# Mutational analysis of a nanobody designed against Thiomonas ArsR

The starting design was a 122-residue nanobody (VHH), modelled against a mostly helical surface of the bacterial regulatory protein ArsR from Thiomonas.

Target sequence: MTPAPQIFANTLATTDQAQEGDALEAVFQEAAELFAALACPTRLQIVCQLRHGDQTVHGLVDCIDSSQPNISGHLRLLRQAGIVRRERSGRQVTYRLSSTLADALCAAVCIVN

Starting design: EVQLVESGGGLVQPGGSLRLSCAASGFTIGDYTMSWVRQAPGKGLEWIGRITLMGTTKYNPSLKSLVTISRDNSKNTLYLQMNSLRAEDTATYYCARLEHDIMRLIFKEIIWGQGTTVTVSS

The predicted pose of the binder on its target:
Amino acid sequence: MTPAPQIFANTLATTDQAQEGDALEAVFQEAAELFAALACPTRLQIVCQLRHGDQTVHGLVDCIDSSQPNISGHLRLLRQAGIVRRERSGRQVTYRLSSTLADALCAAVCIVN
Amino acid sequence: EVQLVESGGGLVQPGGSLRLSCAASGFTIGDYTMSWVRQAPGKGLEWIGRITLMGTTKYNPSLKSLVTISRDNSKNTLYLQMNSLRAEDTATYYCARLEHDIMRLIFKEIIWGQGTTVTVSS
Repeated sequence: MTPAPQIFANTLATTDQAQEGDALEAVFQEAAELFAALACPTRLQIVCQLRHGDQTVHGLVDCIDSSQPNISGHLRLLRQAGIVRRERSGRQVTYRLSSTLADALCAAVCIVN
Repeated sequence: EVQLVESGGGLVQPGGSLRLSCAASGFTIGDYTMSWVRQAPGKGLEWIGRITLMGTTKYNPSLKSLVTISRDNSKNTLYLQMNSLRAEDTATYYCARLEHDIMRLIFKEIIWGQGTTVTVSS
């Protein structure tokens, strides 16, 4: 018998018992999707660079030793996964790390170097 | 102010199809897992399905062949397509926003819409 995941229920005024079980599964689905988006060396490098400051695509190309189309494709995947945000300032587009989980994972990796 | 407003409900004949809409304001719909839930008269809530930030859907197995969840981020709107409707699909349909703390792997809260009523009658 598989024990039910009792990580915990929302302690705010939850009113939906049918929704609660599926909400817990969705947490793991979101985490799994984030891990899948990070399961690529180039995407890990991008995230680690963004921990040091916002970057343009050109700046990332200079740091990561990869082509601009490849970096742009990876940034699109990271943005779709909610890991980075794209910000426009005039005609310049910059990327910023926006996931606390991705930040924590890269902090652990960067420390070990 | 965060709000969810469902629309598109009404009377439909058995075998018919209907698309419900859930207009979101006060937040960006693509940043959250969103779900649909229904409540038939005199019954408890029944989960229909959800869509994650990445667009991955999951459905209640008993409804999987009859429903499709989609969204249009440019209109900040969530959709529920229902096909082959039966009298037992008569219910009030709600959309919901789920907020998670992925670092702690916990569910934080649900924000509910107002509901839209679908009546399937012959």

All structures and changes in binding reported here were predicted by computation, not measured. Residues are numbered sequentially along each chain, not by an antibody scheme.

CDR1 and CDR2 faced a run of target glutamates. Binder R50 and K58 formed salt bridges with target E25, binder T33 hydrogen-bonded to target E30, and binder T52 and T56 did the same with target E33. CDR3 made largely nonpolar contacts with target A23, V27 and F28 and with the helix around target L101. Each mutant was built on the current lead, the best design at that point, and compared with it.

## 1. I102→T

The I102→T mutation in CDR3 brought predicted affinity down. Isoleucine had rested against target L101, whereas the mutant could not be placed reliably. A smaller, polar threonine probably suited this hydrophobic contact less well, and the starting design remained the lead.

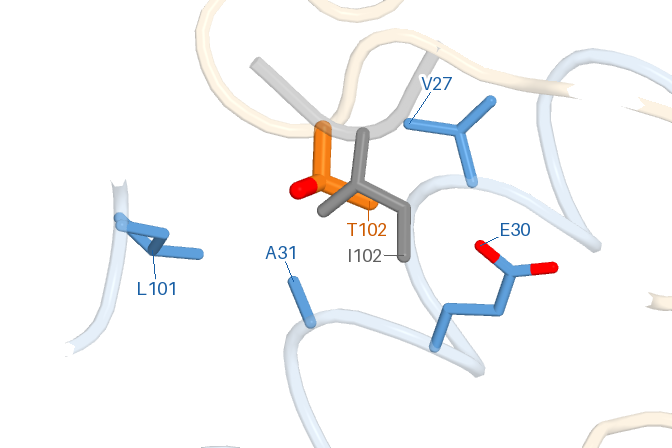
The I102→T site, with the old side chain in gray, the new one in orange, and target V27, E30, A31 and L101 in blue. These views use one predicted model apiece and draw its polar contacts as dashes; some don't hold up in repeat predictions, and the text doesn't count them.

## 2. H100→F

Here H100→F, also in CDR3, lowered predicted binding sharply and was discarded. Histidine had lain against target A26, V27 and E30 while hydrogen-bonding to the glutamate. Phenylalanine keeps an aromatic ring but is larger and cannot form that bond. Either difference may have mattered, as the mutant gave no dependable structure of the complex.

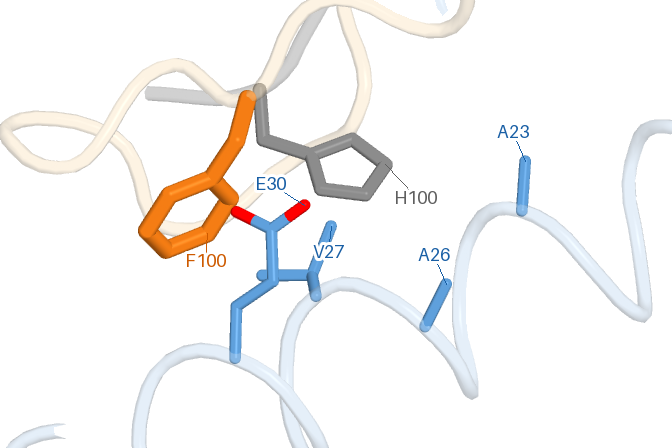
H100→F laid onto the earlier design's pose, beside target A23, A26, V27 and E30.

## 3. E109→T

Judged against the current lead, the E109→T mutant's modelled hold on the target was far looser. This CDR3 glutamate had made no persistent contact with the target, and the mutant's placement was uncertain, so the contacts did not explain the loss. Binder E109 was retained.

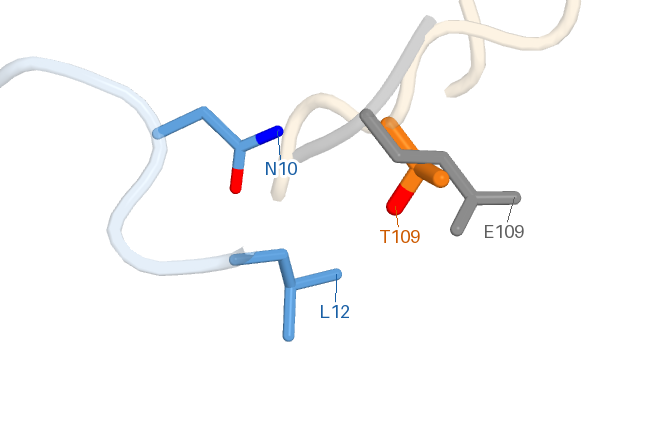
E109→T laid onto the earlier design's pose, with target N10 and L12.

## 4. R50→M

Benchmarked against the current lead, the R50→M mutant ranked lower for predicted binding and was set aside. The CDR2 arginine had formed a salt bridge with target E25 and touched target A26. Methionine offers a long side chain but cannot pair with a carboxylate, a likely cost on this acidic surface. No clear binding mode emerged.

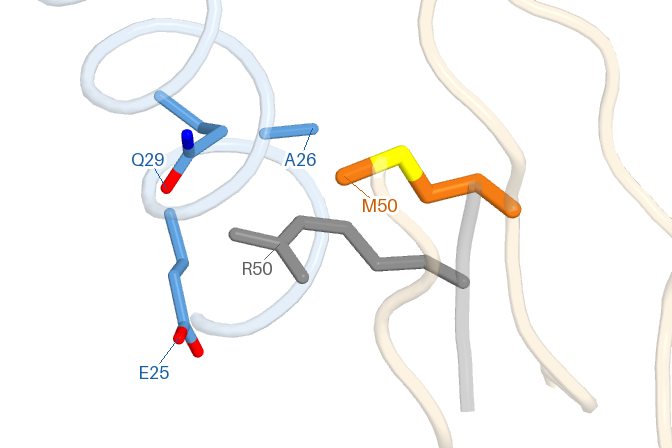
R50→M near target E25, A26 and Q29.

## 5. R50→K

Given R50→K, computed binding dropped steeply, and arginine stayed. Lysine preserved the positive charge that had paired with target E25, yet the complex was poorly defined. This suggested that arginine's reach and broad hydrogen-bonding head mattered beyond charge alone. The contacts did not show why lysine cost more than methionine.

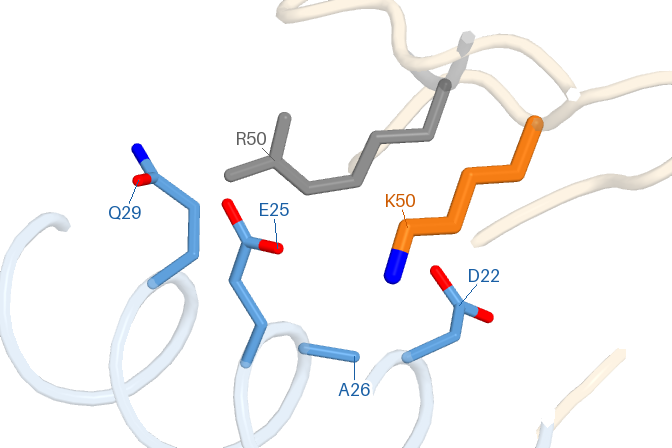
R50→K near target D22, E25, A26 and Q29.

## 6. T33→R

Against the current lead, the T33→R mutant lost heavily on predicted affinity and was dropped. The CDR1 threonine had hydrogen-bonded to target E30. Arginine could in principle pair with that glutamate, but no trustworthy arrangement was found, perhaps because it was too bulky so close to the target helix.

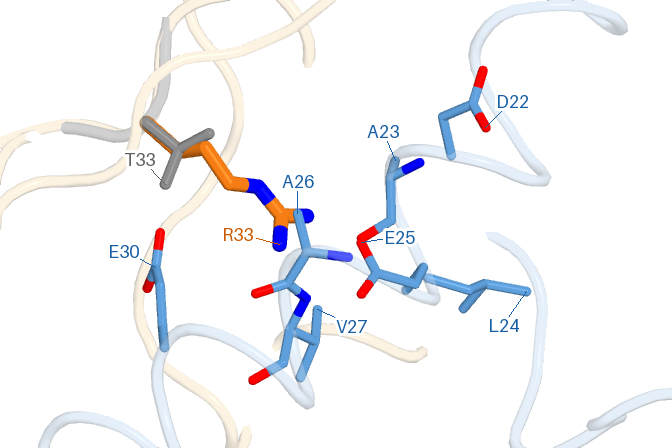
T33→R laid onto the earlier design's pose, with target D22 through V27 and E30.

## 7. T33→A

With T33→A, predicted affinity went down, leaving the lead unchanged. Alanine was unlikely to crowd the helix, but it lacked the hydroxyl needed for a side-chain hydrogen bond to target E30. That loss was a plausible cause, although the mutant's own contacts could not be established.

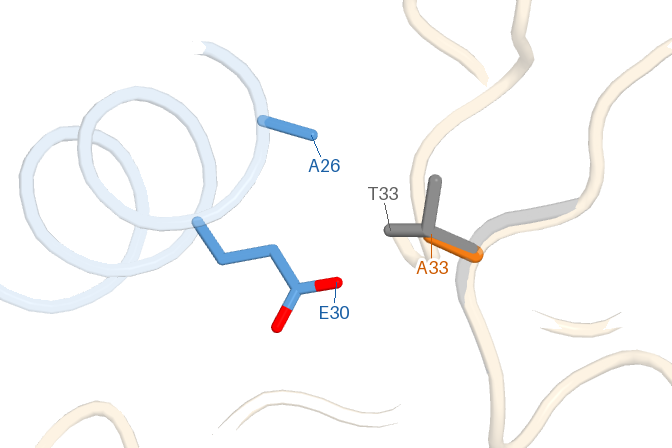
T33→A laid onto the earlier design's pose, with target A26 and E30.

## 8. T33→V

The T33→V mutation lowered modelled binding, and threonine was kept. Valine has nearly the same shape, with a methyl in place of the hydroxyl. Although its position on the target was unresolved, the comparison implied that the hydrogen bond to target E30 supplied something that shape alone could not.

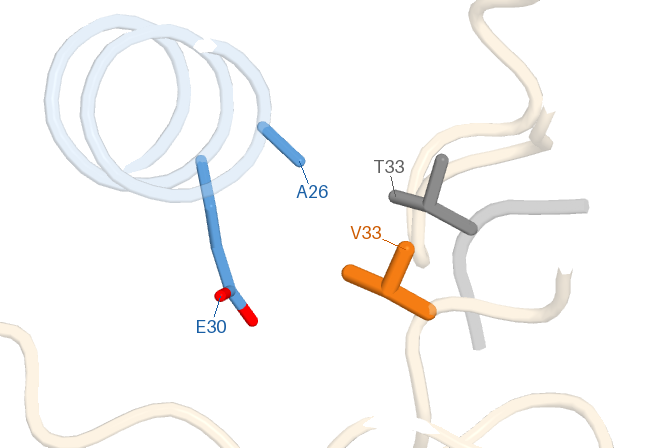
T33→V beside target A26 and E30.

## 9. L53→R

Compared with the current lead, the L53→R mutant had a firmer predicted hold on the target. In CDR2, leucine had simply leaned on target E30. Arginine made a backbone hydrogen bond with that residue and lay against target Q80, A81 and G82, where a helix gives way to a loop. Its length and polarity probably suited this site better.

Elsewhere, binder R50 gained packing and a salt bridge with target D22, while binder H100 lost its hydrogen bond to target E30 and binder M103 lost contact with target A104. This mutant became the current lead.

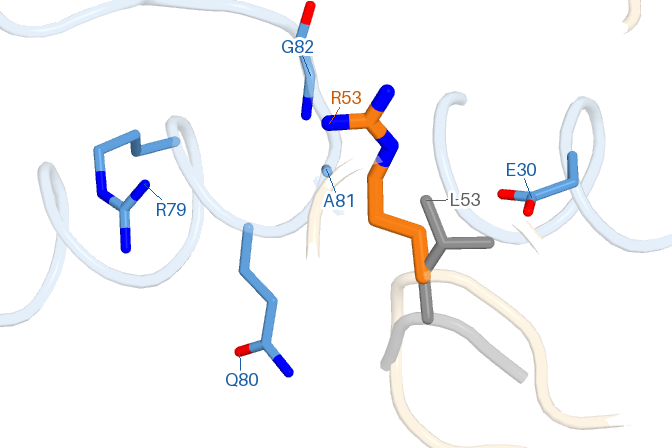
L53→R with target E30 and R79 through G82.

## 10. I102→L

Set beside the current lead, the I102→L mutant ranked higher for predicted binding. Isoleucine had touched target L101, whereas leucine settled against target V27, E30 and A31. Together with the threonine result, this suggested a preference for a sizeable hydrophobic side chain, with leucine's branching fitting the helix better.

The hydrogen bond from binder H100 to target E30 returned, as did the contact of binder M103 with target A104, and binder F107 reached target L24. Binder T52 lost contact with target Q29, and binder R53 lost its backbone bond with target E30. I102→L was carried forward alongside L53→R.

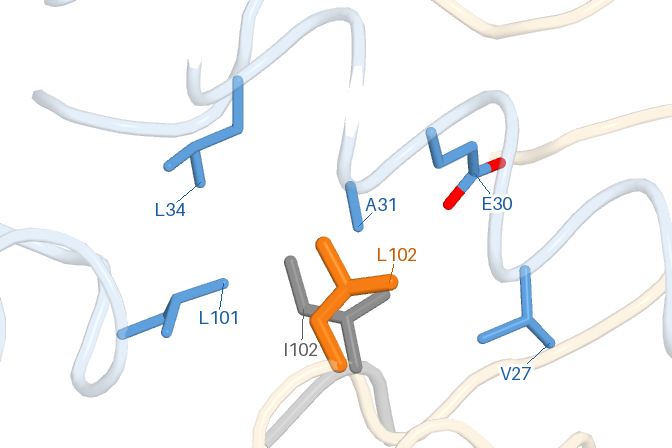
I102→L among target V27, E30, A31, L34 and L101.

## 11. D101→S

Predicted binding, given D101→S in CDR3, fell markedly, and the aspartate was retained. It had no stable target contact, and the serine mutant had no well-defined placement. The contacts therefore offered no explanation, although a role in shaping the loop was possible.

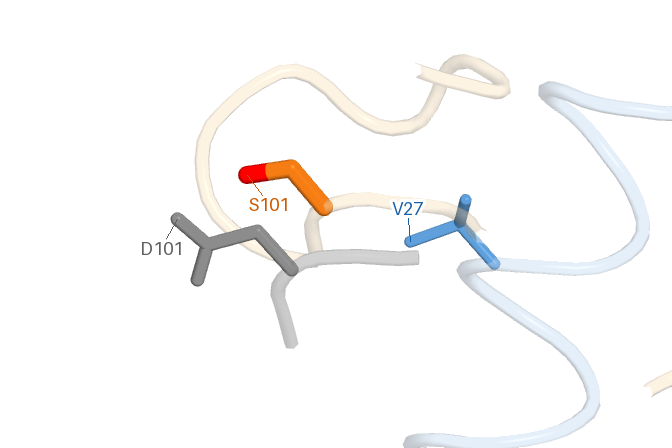
D101→S laid onto the earlier design's pose, with target V27.

## 12. M54→S

The M54→S mutant lost to the current lead on computed affinity by a wide margin and was not kept. The CDR2 methionine had nestled among target E33, Q80 and A81, with a backbone hydrogen bond to that glutamine. Serine was probably too short and polar to span these helices, and the mutant could not be positioned with confidence.

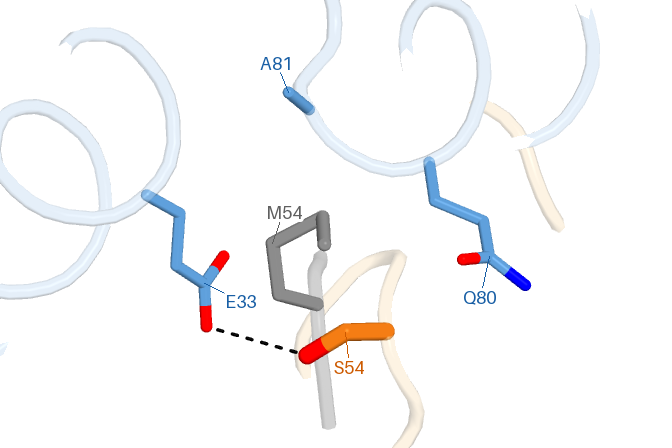
M54→S beside target E33, Q80 and A81.

## 13. K58→H

Relative to the current lead, the K58→H mutant's predicted grip was looser. The CDR2 lysine had lain along target E25 and formed a salt bridge with it. Histidine, shorter and mostly neutral, touched target Q29 instead. The binder also shifted, separating its R50, L98 and F107 from their packing partners, target D22, A23 and L24 respectively. Both the missing salt bridge and the shift likely contributed, and lysine stayed.

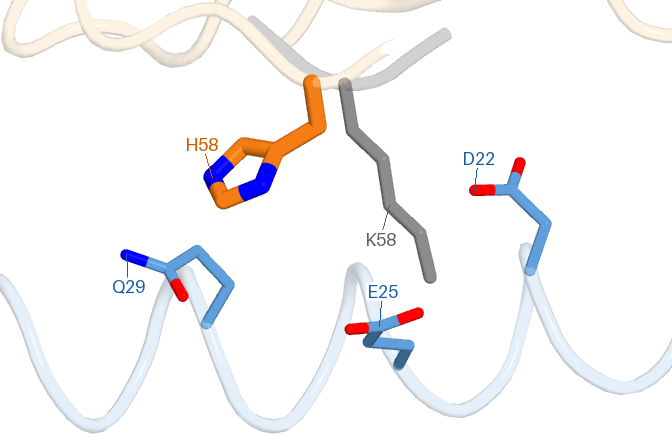
K58→H near target D22, E25 and Q29.

## 14. R50→E

Here R50→E greatly lowered predicted binding and was rejected. In the current lead, arginine contacted target D22 and A26 and formed a salt bridge with the aspartate. Glutamate reversed the charge facing target D22 and E25, making repulsion a reasonable inference, though no reliable model of the complex was obtained.

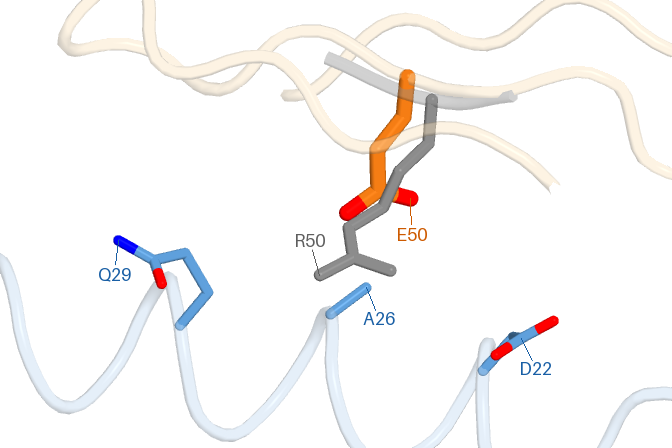
R50→E near target D22, A26 and Q29.

## 15. L105→V

Benchmarked against the current lead, the L105→V mutant ranked far lower for modelled binding. Valine still touched target V27 and F28, as the CDR3 leucine had, but the binder moved. Its R50 lost the salt bridge to target D22 and its packing against target D22 and A26. New contacts, from binder R50 and T52 to target Q29 and from binder R53 to target G82, evidently did not compensate. The shorter side chain may have kept its partners at the expense of the wider fit, and leucine was retained.

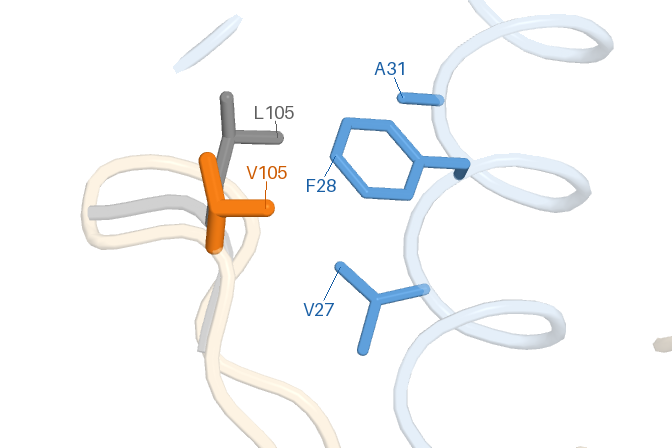
L105→V beside target V27, F28 and A31.

## 16. L105→T

With L105→T, expected binding dropped substantially, and the lead was unchanged. Threonine is short and β-branched like valine, and it also brings a hydroxyl to the nonpolar patch at target V27 and F28. Its binding mode was uncertain, but both mutants were consistent with a need for leucine's hydrophobic reach.

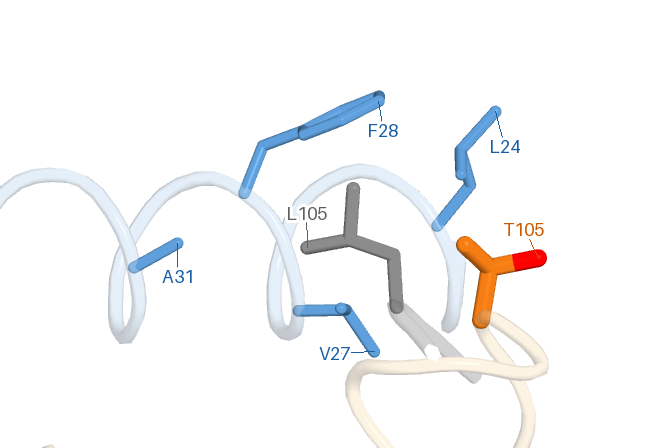
L105→T among target L24, V27, F28 and A31.

## 17. T33→F

Against the current lead, the T33→F mutant lost badly on predicted affinity. The ring pressed against target A26 and E30 without threonine's hydrogen bond, and the binder was displaced. Binder Y32, L45 and R53 gained interactions with target R85, F8 and E30 respectively. However, binder R50 left target A26, and target E33 lost its hydrogen bond with binder T52 and its packing with binder M54. As with arginine, excess bulk seemed the likely cause, and threonine stayed.

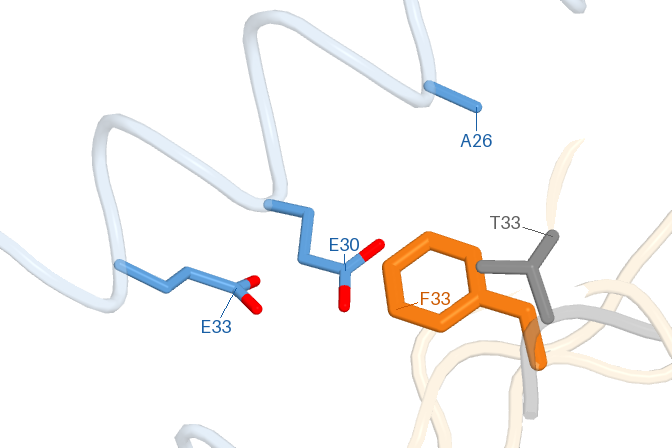
T33→F beside target A26, E30 and E33.

## 18. A96→Y

The A96→Y mutation, at the base of CDR3, brought predicted affinity up. Alanine had made no lasting target contact. Tyrosine reached target Q19 and D22 and hydrogen-bonded to the aspartate, apparently filling unused space while supplying a polar partner. Binder S35 also gained a hydrogen bond to target D22, and binder R50 moved its packing from target D22 to E25. Although binder L105 lost contact with target V27, this mutant became the current lead.

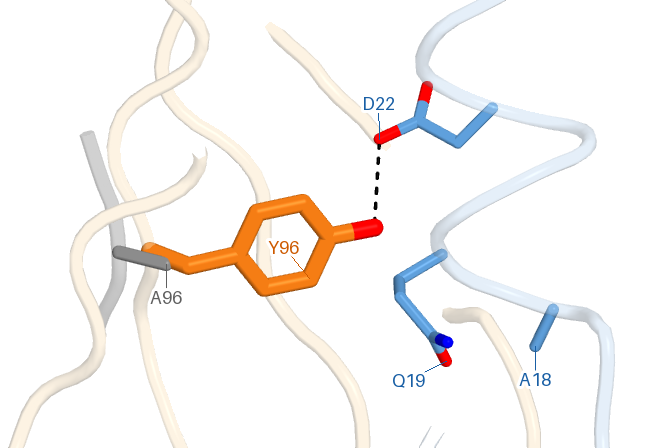
A96→Y with target A18, Q19 and D22.

## Final design

The best design overall carried L53→R/A96→Y/I102→L. It ranked far above the starting design for predicted binding, and its interface was modelled with confidence.

Final sequence: EVQLVESGGGLVQPGGSLRLSCAASGFTIGDYTMSWVRQAPGKGLEWIGRITRMGTTKYNPSLKSLVTISRDNSKNTLYLQMNSLRAEDTATYYCYRLEHDLMRLIFKEIIWGQGTTVTVSS

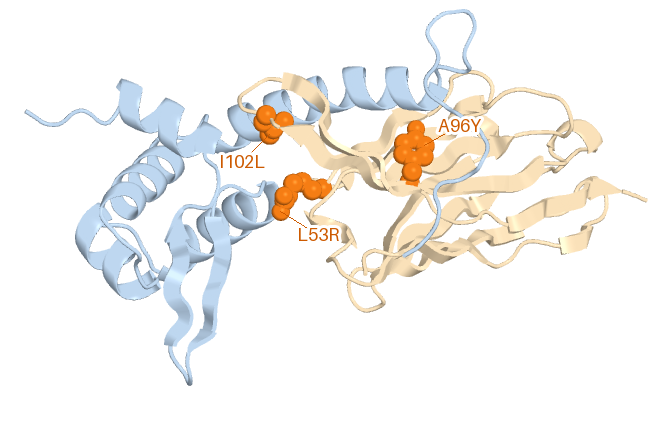
The final complex, with the target in pale blue, the binder in pale orange and the side chains that differ from the start as orange spheres.

## What the target wants from a binder

The predictions favored well-fitted polar partners for the target's acidic helix. On the binder, these were arginine at 50 for target D22 and E25, lysine at 58 for target E25, and tyrosine at 96 for target Q19 and D22. Target E30 was best served by the binder's small, hydroxyl-bearing T33 and hydrogen-bonding H100. Binder T52 and T56 bonded to target E33 but were not varied.

Around this polar core, the models preferred side chains with reach. Binder R53 and M54 covered target Q80 and A81, while hydrophobic leucines at binder positions 102 and 105 met target A31 and F28 respectively.

The predictions argued against bulk or loss of the hydroxyl at binder position 33, phenylalanine at 100, histidine at 58, and shorter side chains at 54, 102 or 105. They also disfavored every replacement tried for binder R50, even lysine. Finally, they favored keeping binder D101 and E109, whose mutation was costly although neither held a steady contact with the target.